# Reading an antibody interface with a Trm112 family protein

The target, a Trm112 family protein from Pseudomonas: MKCLICEHEAKALESGGPGLALRCRECGSYQVDERLLARLRLSGEILDEQQARTRLHFRRAGHQGLPLLDAADADLLQPRPLIHDWIRDISSC

The starting antibody Fv: VH: EVQLVESGGGLVQPGRSLRLSCTASGFDFSSSFMDWVRQAPGKGLEWVAEINSKSFNYHTEYAESVKGRFTISRDDSKSIVYLQMNSLRTEDTALYYCTRDPWNVKGNEEVPDNPVWGKGTTVTVSS VL: DIQMTQSPSSVSASVGDRVTITCRASQSVDVYLNWYQQKPGKAPKLLIYKASNLQSGVPSRFSGSGSGTDFTLTISSLQPEDFASYFCQQDGTSTKTFGGGTKVEME

Co-folded model of the target and the binder:
Amino acid sequence: MKCLICEHEAKALESGGPGLALRCRECGSYQVDERLLARLRLSGEILDEQQARTRLHFRRAGHQGLPLLDAADADLLQPRPLIHDWIRDISSC
Amino acid sequence: EVQLVESGGGLVQPGRSLRLSCTASGFDFSSSFMDWVRQAPGKGLEWVAEINSKSFNYHTEYAESVKGRFTISRDDSKSIVYLQMNSLRTEDTALYYCTRDPWNVKGNEEVPDNPVWGKGTTVTVSS
Amino acid sequence: DIQMTQSPSSVSASVGDRVTITCRASQSVDVYLNWYQQKPGKAPKLLIYKASNLQSGVPSRFSGSGSGTDFTLTISSLQPEDFASYFCQQDGTSTKTFGGGTKVEME
């Protein structure tokens, strides 16, 4: 399936709950709770890739192997960027 | 007491179809990932397919050897996972195991849960 | 699909011997490699998960090591009940590939 952060291939992990647990080669392993997941599926918004990866990295440094993104992480949500914005971002590096 | 009971195996001719069933009990089936693994007589294990839970929209994965011919599905209300096998070939002859994914996430860690294998059901594809 | 190359295909050994089995992946699977034991007529039994972690109830003579593409299962002192077939399985990608297996048999 697709990673919820970077949209590259990710492995789904069984977690026993209504949220998701994912293993992404680029973003690492993480969880998303039911409420944040429902919002991602309903709104068409995406997670800010750089900010999400940074937050997960910081939480893993606090000894969390699969850190959780929940409703308190809704500040990571943004509209899906257009292809033109992606090309501009590359150019301005 | 966790149990997986496979059924639906038998002798079929090449090119025909067969549907396997696996009835689960003793665990939270609806939140589990379910797999089929097969073993040809005197041979090693071959993973066949996996179906995820409802939270993953029942996403499926297949081994390349069966892709396009086999379909894994599930009925959470009955705690049954199915394997629809079409266009069967002699190389599909095997003992088919239903298994539960050994990985589980508890808290913030990946740990093994109780790995569960059925006894298997035999499929023989022969003229 | 990831290819898993397991060697040797068989080994003849005596009780008390040290047995080493290797598994190589065609691409990195990080630490997501499992080891299974299978006795004739029985379903496989999980021994090692995430390359080196002993499953509950598995004797400490079993150990696993490796990461990336190269993995090893070691039985430090073979016991009579350890004559069986052993399989590695990668679980690091969307597929779950088994190695070809190693039969450990009495010399």
């Amino acid at each position: 399936m697709k990673c919820l952060i970077c949209e590259h291939e990710a492995k789904a992990l069984e977690s026993g709950g209504p949220g998701l647990a994912l293993r992404c080669r680029e973003c690492g392993s993480y969880q998303v709770d039911e409420r944040l997941l429902a919002r991602l599926r309903l709104s068409g918004e995406i997670l800010d890739e750089q900010q999400a990866r940074t937050r997960l990295h910081f939480r893993r440094a606090g000894h969390q192997g699969l850190p959780l993104l929940d409703a308190a992480d809704a500040d990571l949500l943004q509209p899906r960027p257009l292809i033109h914005d992606w090309i501009r971002d590359i150019s301005s590096c | 007491e966790v149990q997986l009971v496979e059924s639906g195996g038998g002798l079929v001719q090449p090119g025909r179809s067969l549907r396997l069933s696996c009835t689960a009990s003793g665990f939270d089936f609806s939140s589990s990932f379910m797999d089929w693994v097969r073993q040809a007589p005197g041979k090693g294990l071959e993973w066949v397919a996996e179906i995820n839970s409802k939270s993953f929209n029942y996403h499926t994965e297949y081994a390349e050897s069966v892709k396009g011919r086999f379909t894994i599905s599930r009925d959470d209300s009955k705690s049954i996972v199915y394997l629809q096998m079409n266009s069967l070939r002699t190389e599909d002859t095997a003992l088919y195991y239903c298994t539960r994914d050994p990985w589980n996430v508890k808290g913030n860690e990946e740990v093994p849960d109780n790995p569960v294998w059925g006894k298997g059901t035999t499929v023989t594809v022969s003229s | 699909d990831i290819q898993m190359t397991q060697s040797p295909s068989s080994v003849s050994a005596s009780v008390g011997d040290r047995v080493t089995i290797t598994c190589r992946a065609s691409q990195s699977v990080d630490v997501y490699l499992n080891w299974y034991q299978q006795k004739p007529g029985k379903a496989p039994k999980l021994l090692i998960y995430k390359a080196s972690n002993l499953q509950s109830g598995v004797p400490s003579r079993f150990s696993g090591s490796g990461s990336g593409t190269d993995f090893t299962l070691t039985i430090s002192s073979l016991q009579p009940e350890d004559f069986a077939s052993y399989f590695c399985q990668q679980d690091g990608t969307s597929t779950k590939t088994f190695g070809g297996g190693t039969k450990v048999e009495m010399e």

The site centers on a target strand carrying K11 and A12 and the loop that follows through L13, E14 and S15. R23 and Q31 contribute from other strands, L66 from another loop and R41 from a helix.

Binder residues are marked heavy or light, and unmarked residues belong to the target. Numbering is sequential along each chain. All structures and changes in binding here are predictions, not measurements. Each mutant is compared with the parent, the best design so far.

## 1. CDR-H1 and CDR-L3

Heavy D28F with light D91R is a far poorer predicted binder. In the parent, heavy D28 makes no steady contact, while the light D91 backbone hydrogen-bonds to K11 and R23. Arginine might be repelled by these positive residues, but the mutant cannot be placed reliably enough to tell.

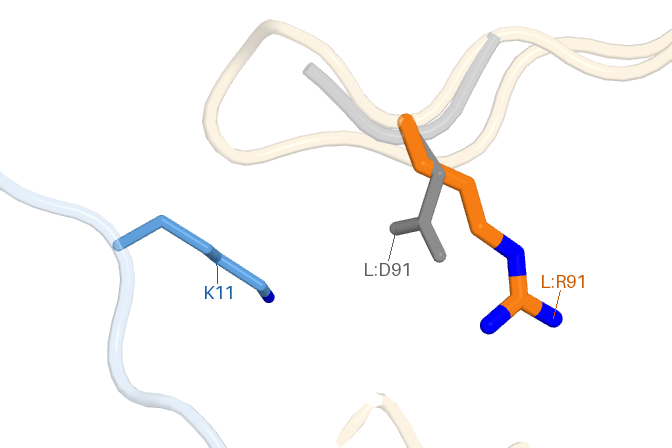
Light D91R beside K11, with the old side chain gray, the new one orange and the target blue. Throughout, dashed lines are the polar contacts of just the one model drawn; a bond that most other predictions lack is treated as absent in the text.

## 2. CDR-H1 and CDR-H3

Heavy D28S/R100T/V105I scores level with the parent, which is kept. E14 loses its salt bridge to heavy R100 and its hydrogen bond to heavy S32. Heavy I105 keeps the backbone pairing with E14 but no longer packs against L13 or Q31. New hydrogen bonds to the G17 and A10 backbones may compensate.

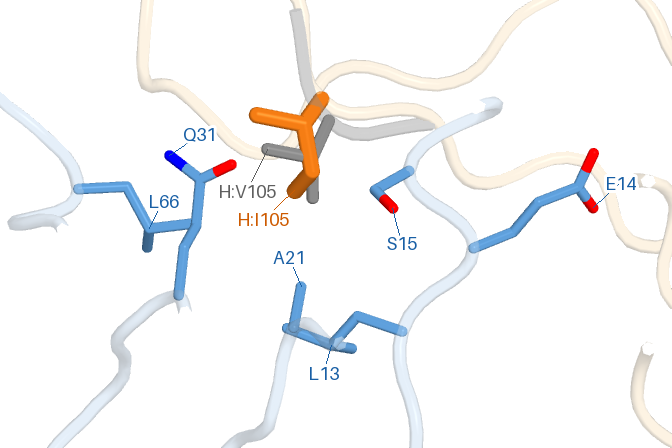
Heavy V105I among L13, E14, S15, Q31 and L66.

## 3. CDR-H1, CDR-H3 and CDR-L3

Heavy S31F/R100G with light T93E gives a large predicted loss. No dependable complex emerges. Glycine cannot form the E14 salt bridge, but mutant 2 tolerates that loss, so added flexibility, bulk near G16 or the new charge may matter instead.

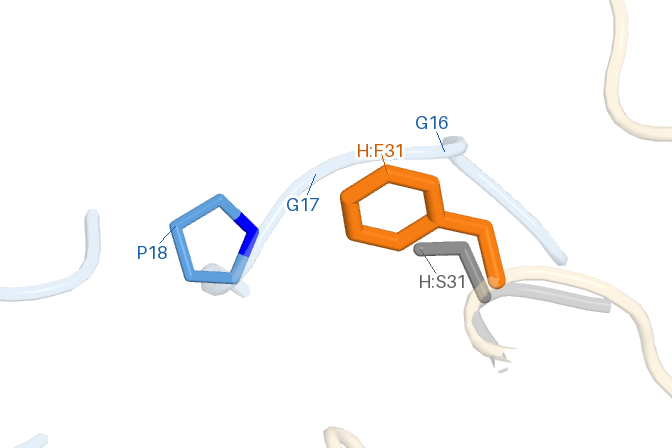
Heavy S31F laid onto the parent's pose, near G16, G17 and P18.

## 4. CDR-H2

Heavy S55F/F56V is a better predicted binder and becomes the parent. Heavy position 55 trades a backbone hydrogen bond to R41 for packing against G16, G17 and P18, where glycines leave backbone accessible to a flat ring. Heavy V56 retains A12 but gives up M1, L20 and L22. Either substitution could account for the gain.

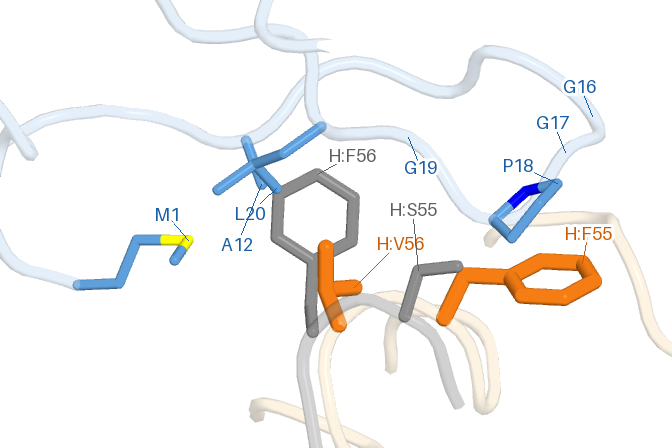
Heavy S55F/F56V with M1, A12 and the stretch from G16 to L20.

## 5. CDR-H2 and CDR-H3

Heavy F55H/N57W/G107K scores far below the parent. The substitutions alter the ring against G16 to P18 and enlarge two residues, including heavy G107, whose backbone bonds to Q31. Crowding is plausible, though there is no trustworthy structure to show it.

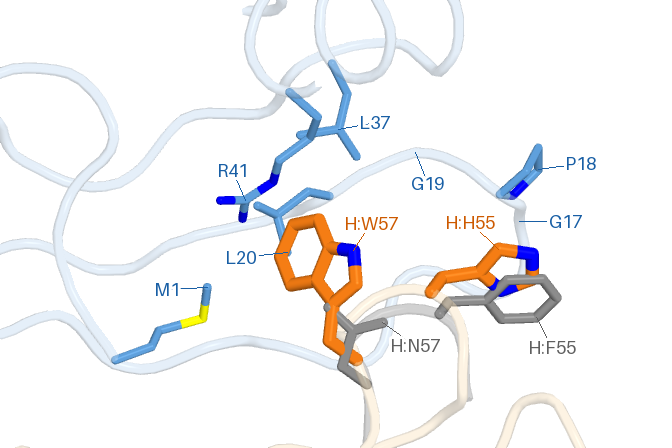
Heavy F55H/N57W near G17, P18, L20 and R41.

## 6. CDR-H2 and CDR-H3

Heavy F55R/N108G is computed to be unfavorable. Heavy R55 keeps P18 and bonds through its backbone to R41, but leaves G16 and G17. Heavy G108 retains backbone pairing with L66 while losing Q31, Q64 and G65. Both loops shed contacts, so either could be responsible.

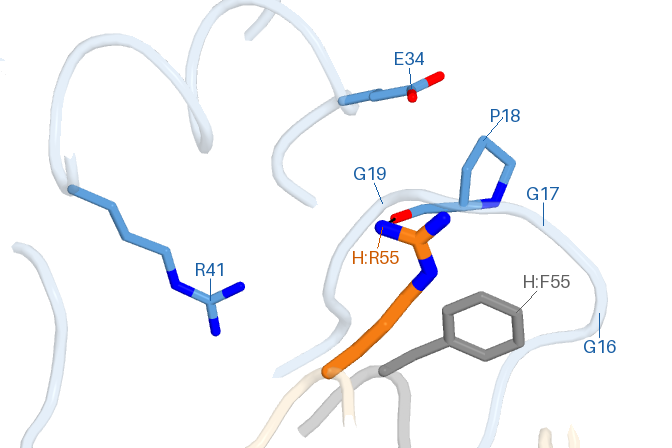
Heavy F55R with G16, G17, P18 and R41.

## 7. CDR-H2 and CDR-H3

Heavy F55Y/R100A/N108L brings a large predicted loss. Alanine cannot form the salt bridge to E14, and leucine lacks the amide that bonds to Q31. These are only candidate causes, since the mutant's placement is uncertain.

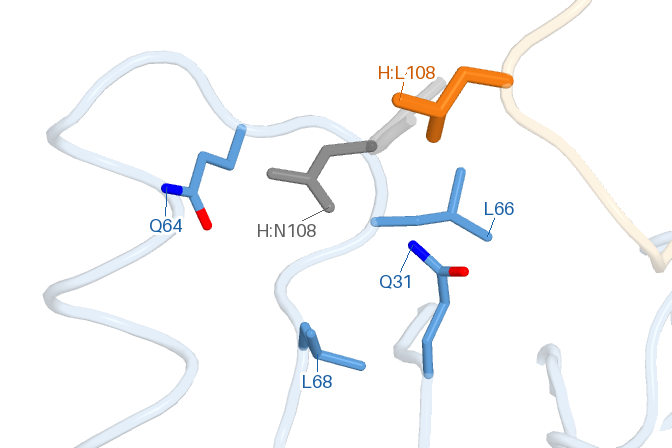
Heavy N108L laid onto the parent's pose, near Q31, Q64, L66 and L68.

## 8. CDR-H1 and CDR-H3

Heavy F33L/N104S/G107N scores below the parent. Heavy F33 covers A12, L13 and E14, whereas leucine reaches only E14 and loses the backbone hydrogen bond to it. Heavy N107 drops the bond to Q31. Closer contact between heavy S104 and E14 apparently does not make up the difference.

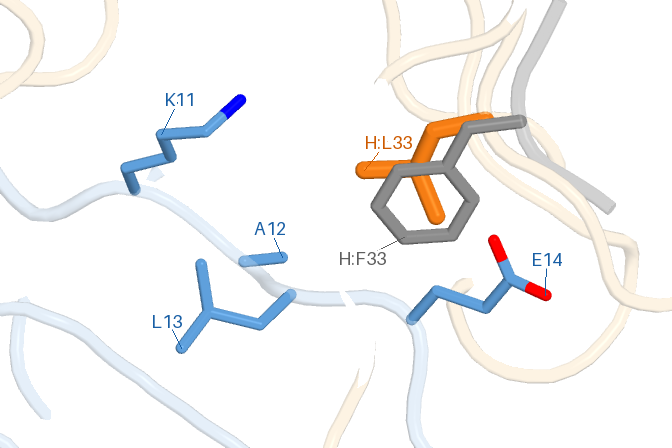
Heavy F33L beside K11, A12, L13 and E14.

## 9. CDR-H1, CDR-H3 and CDR-L2

Heavy F33A/N108G with light N53T gives a large predicted gain and is carried forward. The substituted residues themselves do little: heavy A33 rests against E14 alone, heavy G108 grazes L66, and light position 53 stays out of contact.

Around E14, however, heavy N52 and heavy S53 gain hydrogen bonds, and the like charge of heavy D101 is no longer close. Removing the ring may let E14 settle among better partners, bonds that leucine does not bring in mutant 8. Alanine is not tested alone, so this remains an inference.

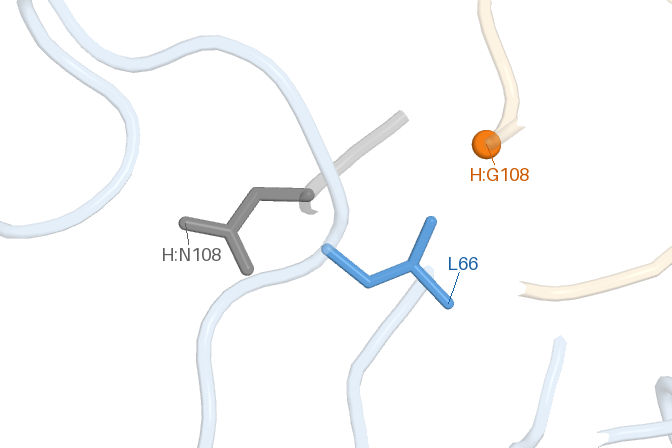
Heavy N108G near L66, with the old binder laid onto the new pose.

## 10. CDR-H3 and CDR-L3

Heavy G107N/P112F with light T95Y is computed to be favorable and becomes the parent. Neither heavy position has a steady contact before or after, and light Y95 only brushes E9. Heavy H59 gains a bond to the M1 backbone, while some light chain contacts with R25 and S29 disappear. The contacts do not clearly explain the gain.

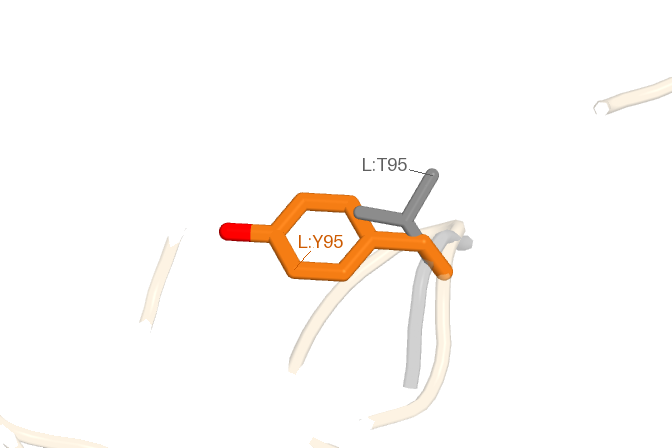
Light T95Y, with no target residue close enough to draw.

## 11. CDR-H2

Heavy N52K/V56L is a poorer predicted binder. Heavy K52 gives up the hydrogen bond to E14 and brings positive charge near K11. Both new side chains pack against A12, but the lost bond and the repulsion probably outweigh this.

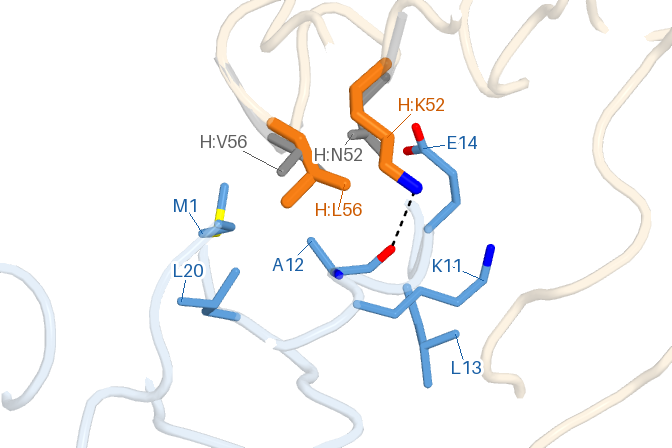
Heavy N52K/V56L with K11, A12, L13 and E14.

## 12. CDR-H1 and CDR-L3

Heavy S31A/A33E with light S94D scores far below the parent. Heavy A33 lies against E14 and light S94 hydrogen-bonds to E9, so each new carboxylate would face another. Repulsion may explain why the binder adopts a different pose, with heavy E33 pairing with R23 and light D94 away from E9.

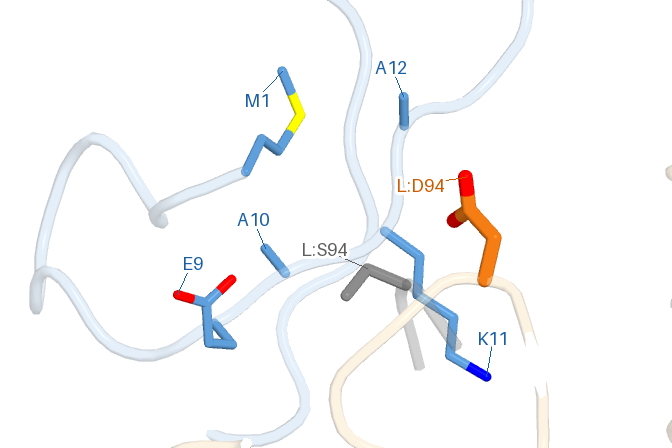
Light S94D with M1, E9, A10, K11 and A12.

## 13. CDR-H2 and CDR-H3

Heavy S53G/F55Y/V105A is computed to be strongly unfavorable. Heavy positions 53 and 105 both lose their hydrogen bonds to E14, and the valine's packing against L13 and S15 goes too. The pose changes, leaving heavy Y55 near Q64 and L66. This suggests that holding the E14 loop helps orient the binder.

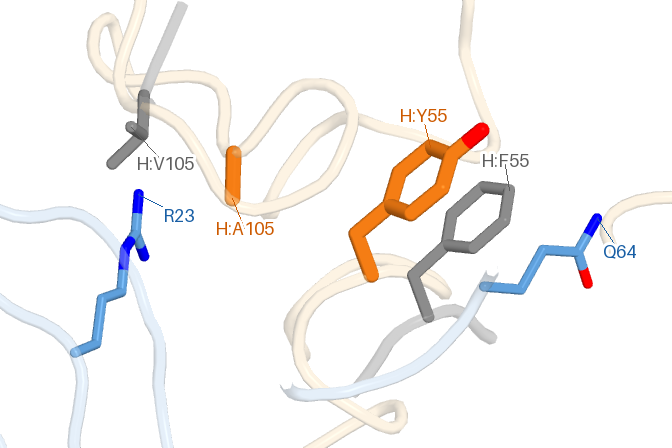
Heavy F55Y/V105A with R23 and Q64, the old binder laid onto the new pose.

## 14. CDR-H2, CDR-H3 and CDR-L3

Heavy F55R/E109K with light S94A gives a predicted loss. Light A94 has no hydroxyl and loses the hydrogen bonds to E9, while heavy R55 keeps G16 but not G17. Heavy position 109 remains peripheral, making the other substitutions likelier causes.

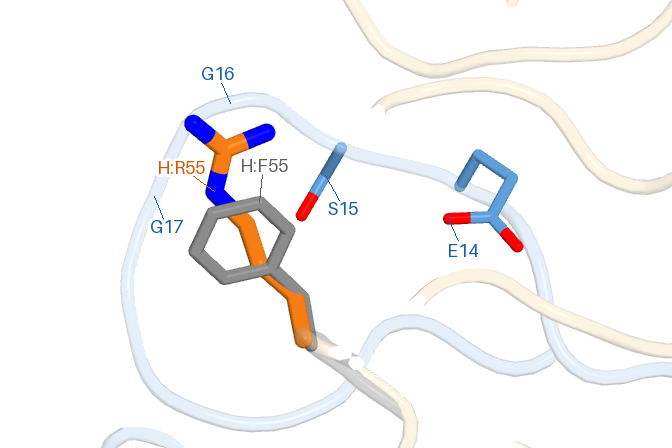
Heavy F55R beside E14, S15, G16 and G17.

## 15. CDR-H2 and CDR-H3

Heavy F55S/N57S/N104V leaves predicted binding about unchanged, and the parent stays. Packing loosens between heavy position 55 and the glycines, and between heavy position 104 and E14, while heavy E110 gains a bond to S29. The ring thus appears dispensable, at least in this combination.

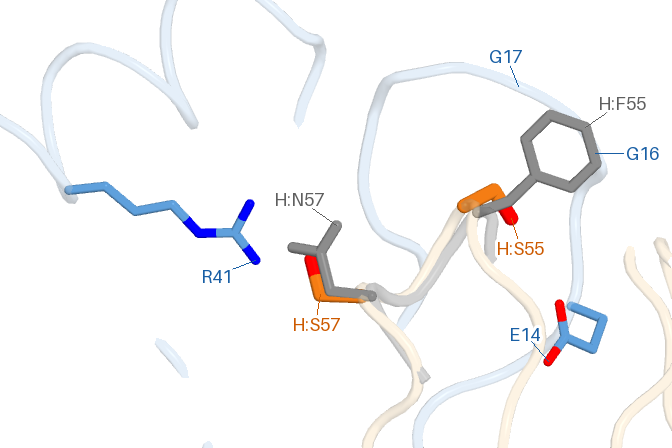
Heavy F55S/N57S with E14, G16, G17 and R41.

## 16. CDR-H2 and CDR-H3

Heavy F55Q/D101Q scores below the parent. The salt bridge from heavy D101 to K11 becomes a hydrogen bond, heavy W103 loses its packing against K11, and heavy Q55 only skims the glycine loop. Since mutant 15 tolerates losing the ring, the changes at K11 seem the likelier cause.

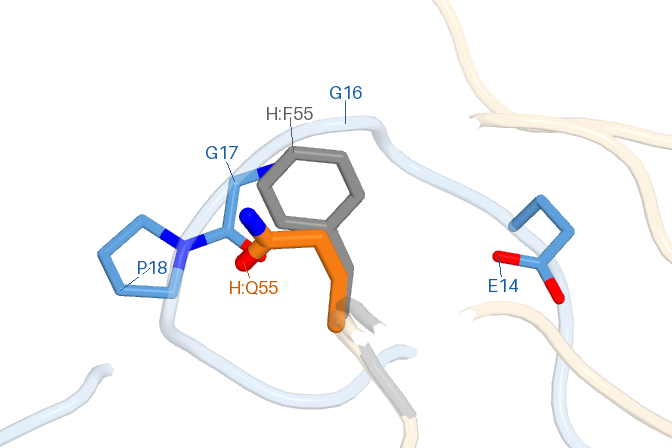
Heavy F55Q near E14, G16, G17 and P18.

## What this target wants

The best design is mutant 10, a far better predicted binder than the start. It carries heavy F33A/S55F/F56V/G107N/N108G/P112F and light N53T/T95Y.

Its sequence: VH: EVQLVESGGGLVQPGRSLRLSCTASGFDFSSSAMDWVRQAPGKGLEWVAEINSKFVNYHTEYAESVKGRFTISRDDSKSIVYLQMNSLRTEDTALYYCTRDPWNVKNGEEVFDNPVWGKGTTVTVSS VL: DIQMTQSPSSVSASVGDRVTITCRASQSVDVYLNWYQQKPGKAPKLLIYKASTLQSGVPSRFSGSGSGTDFTLTISSLQPEDFASYFCQQDGTSYKTFGGGTKVEME

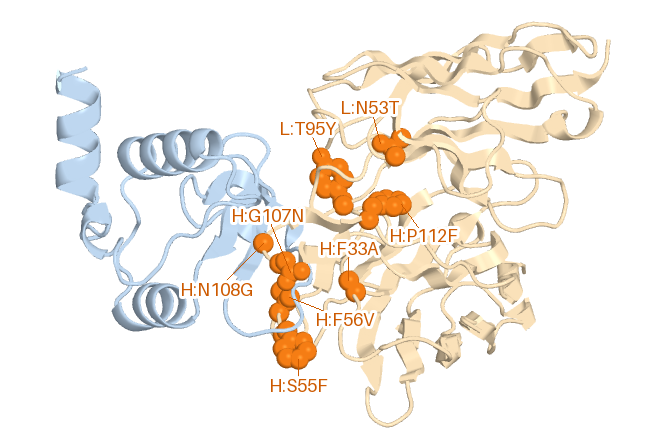
The final complex, with the target pale blue, the binder pale orange and side chains that differ from the start as orange spheres.

The predictions favor a binder organized around E14. They point to a small, neutral side chain at heavy position 33, uncharged hydrogen-bond donors at heavy 52 and 53, and a branched hydrophobic residue at heavy 105, whose backbone pairs with that of E14. Phenylalanine at heavy 55 suits the adjacent glycines but does not appear essential.

Around this center, the favored design matches charge: heavy E50 and heavy D101 pair with K11, and heavy E110 with R23. The aromatic heavy W103 and light Y32 lie against R23, and light S94 offers a hydroxyl to E9.

The predictions argue against acids facing E14 or E9, positive charge near K11 at heavy 52 or light 91, and trimming heavy S53 and heavy V105 together. Every mutant combines substitutions, so each of these preferences is inferred from combinations.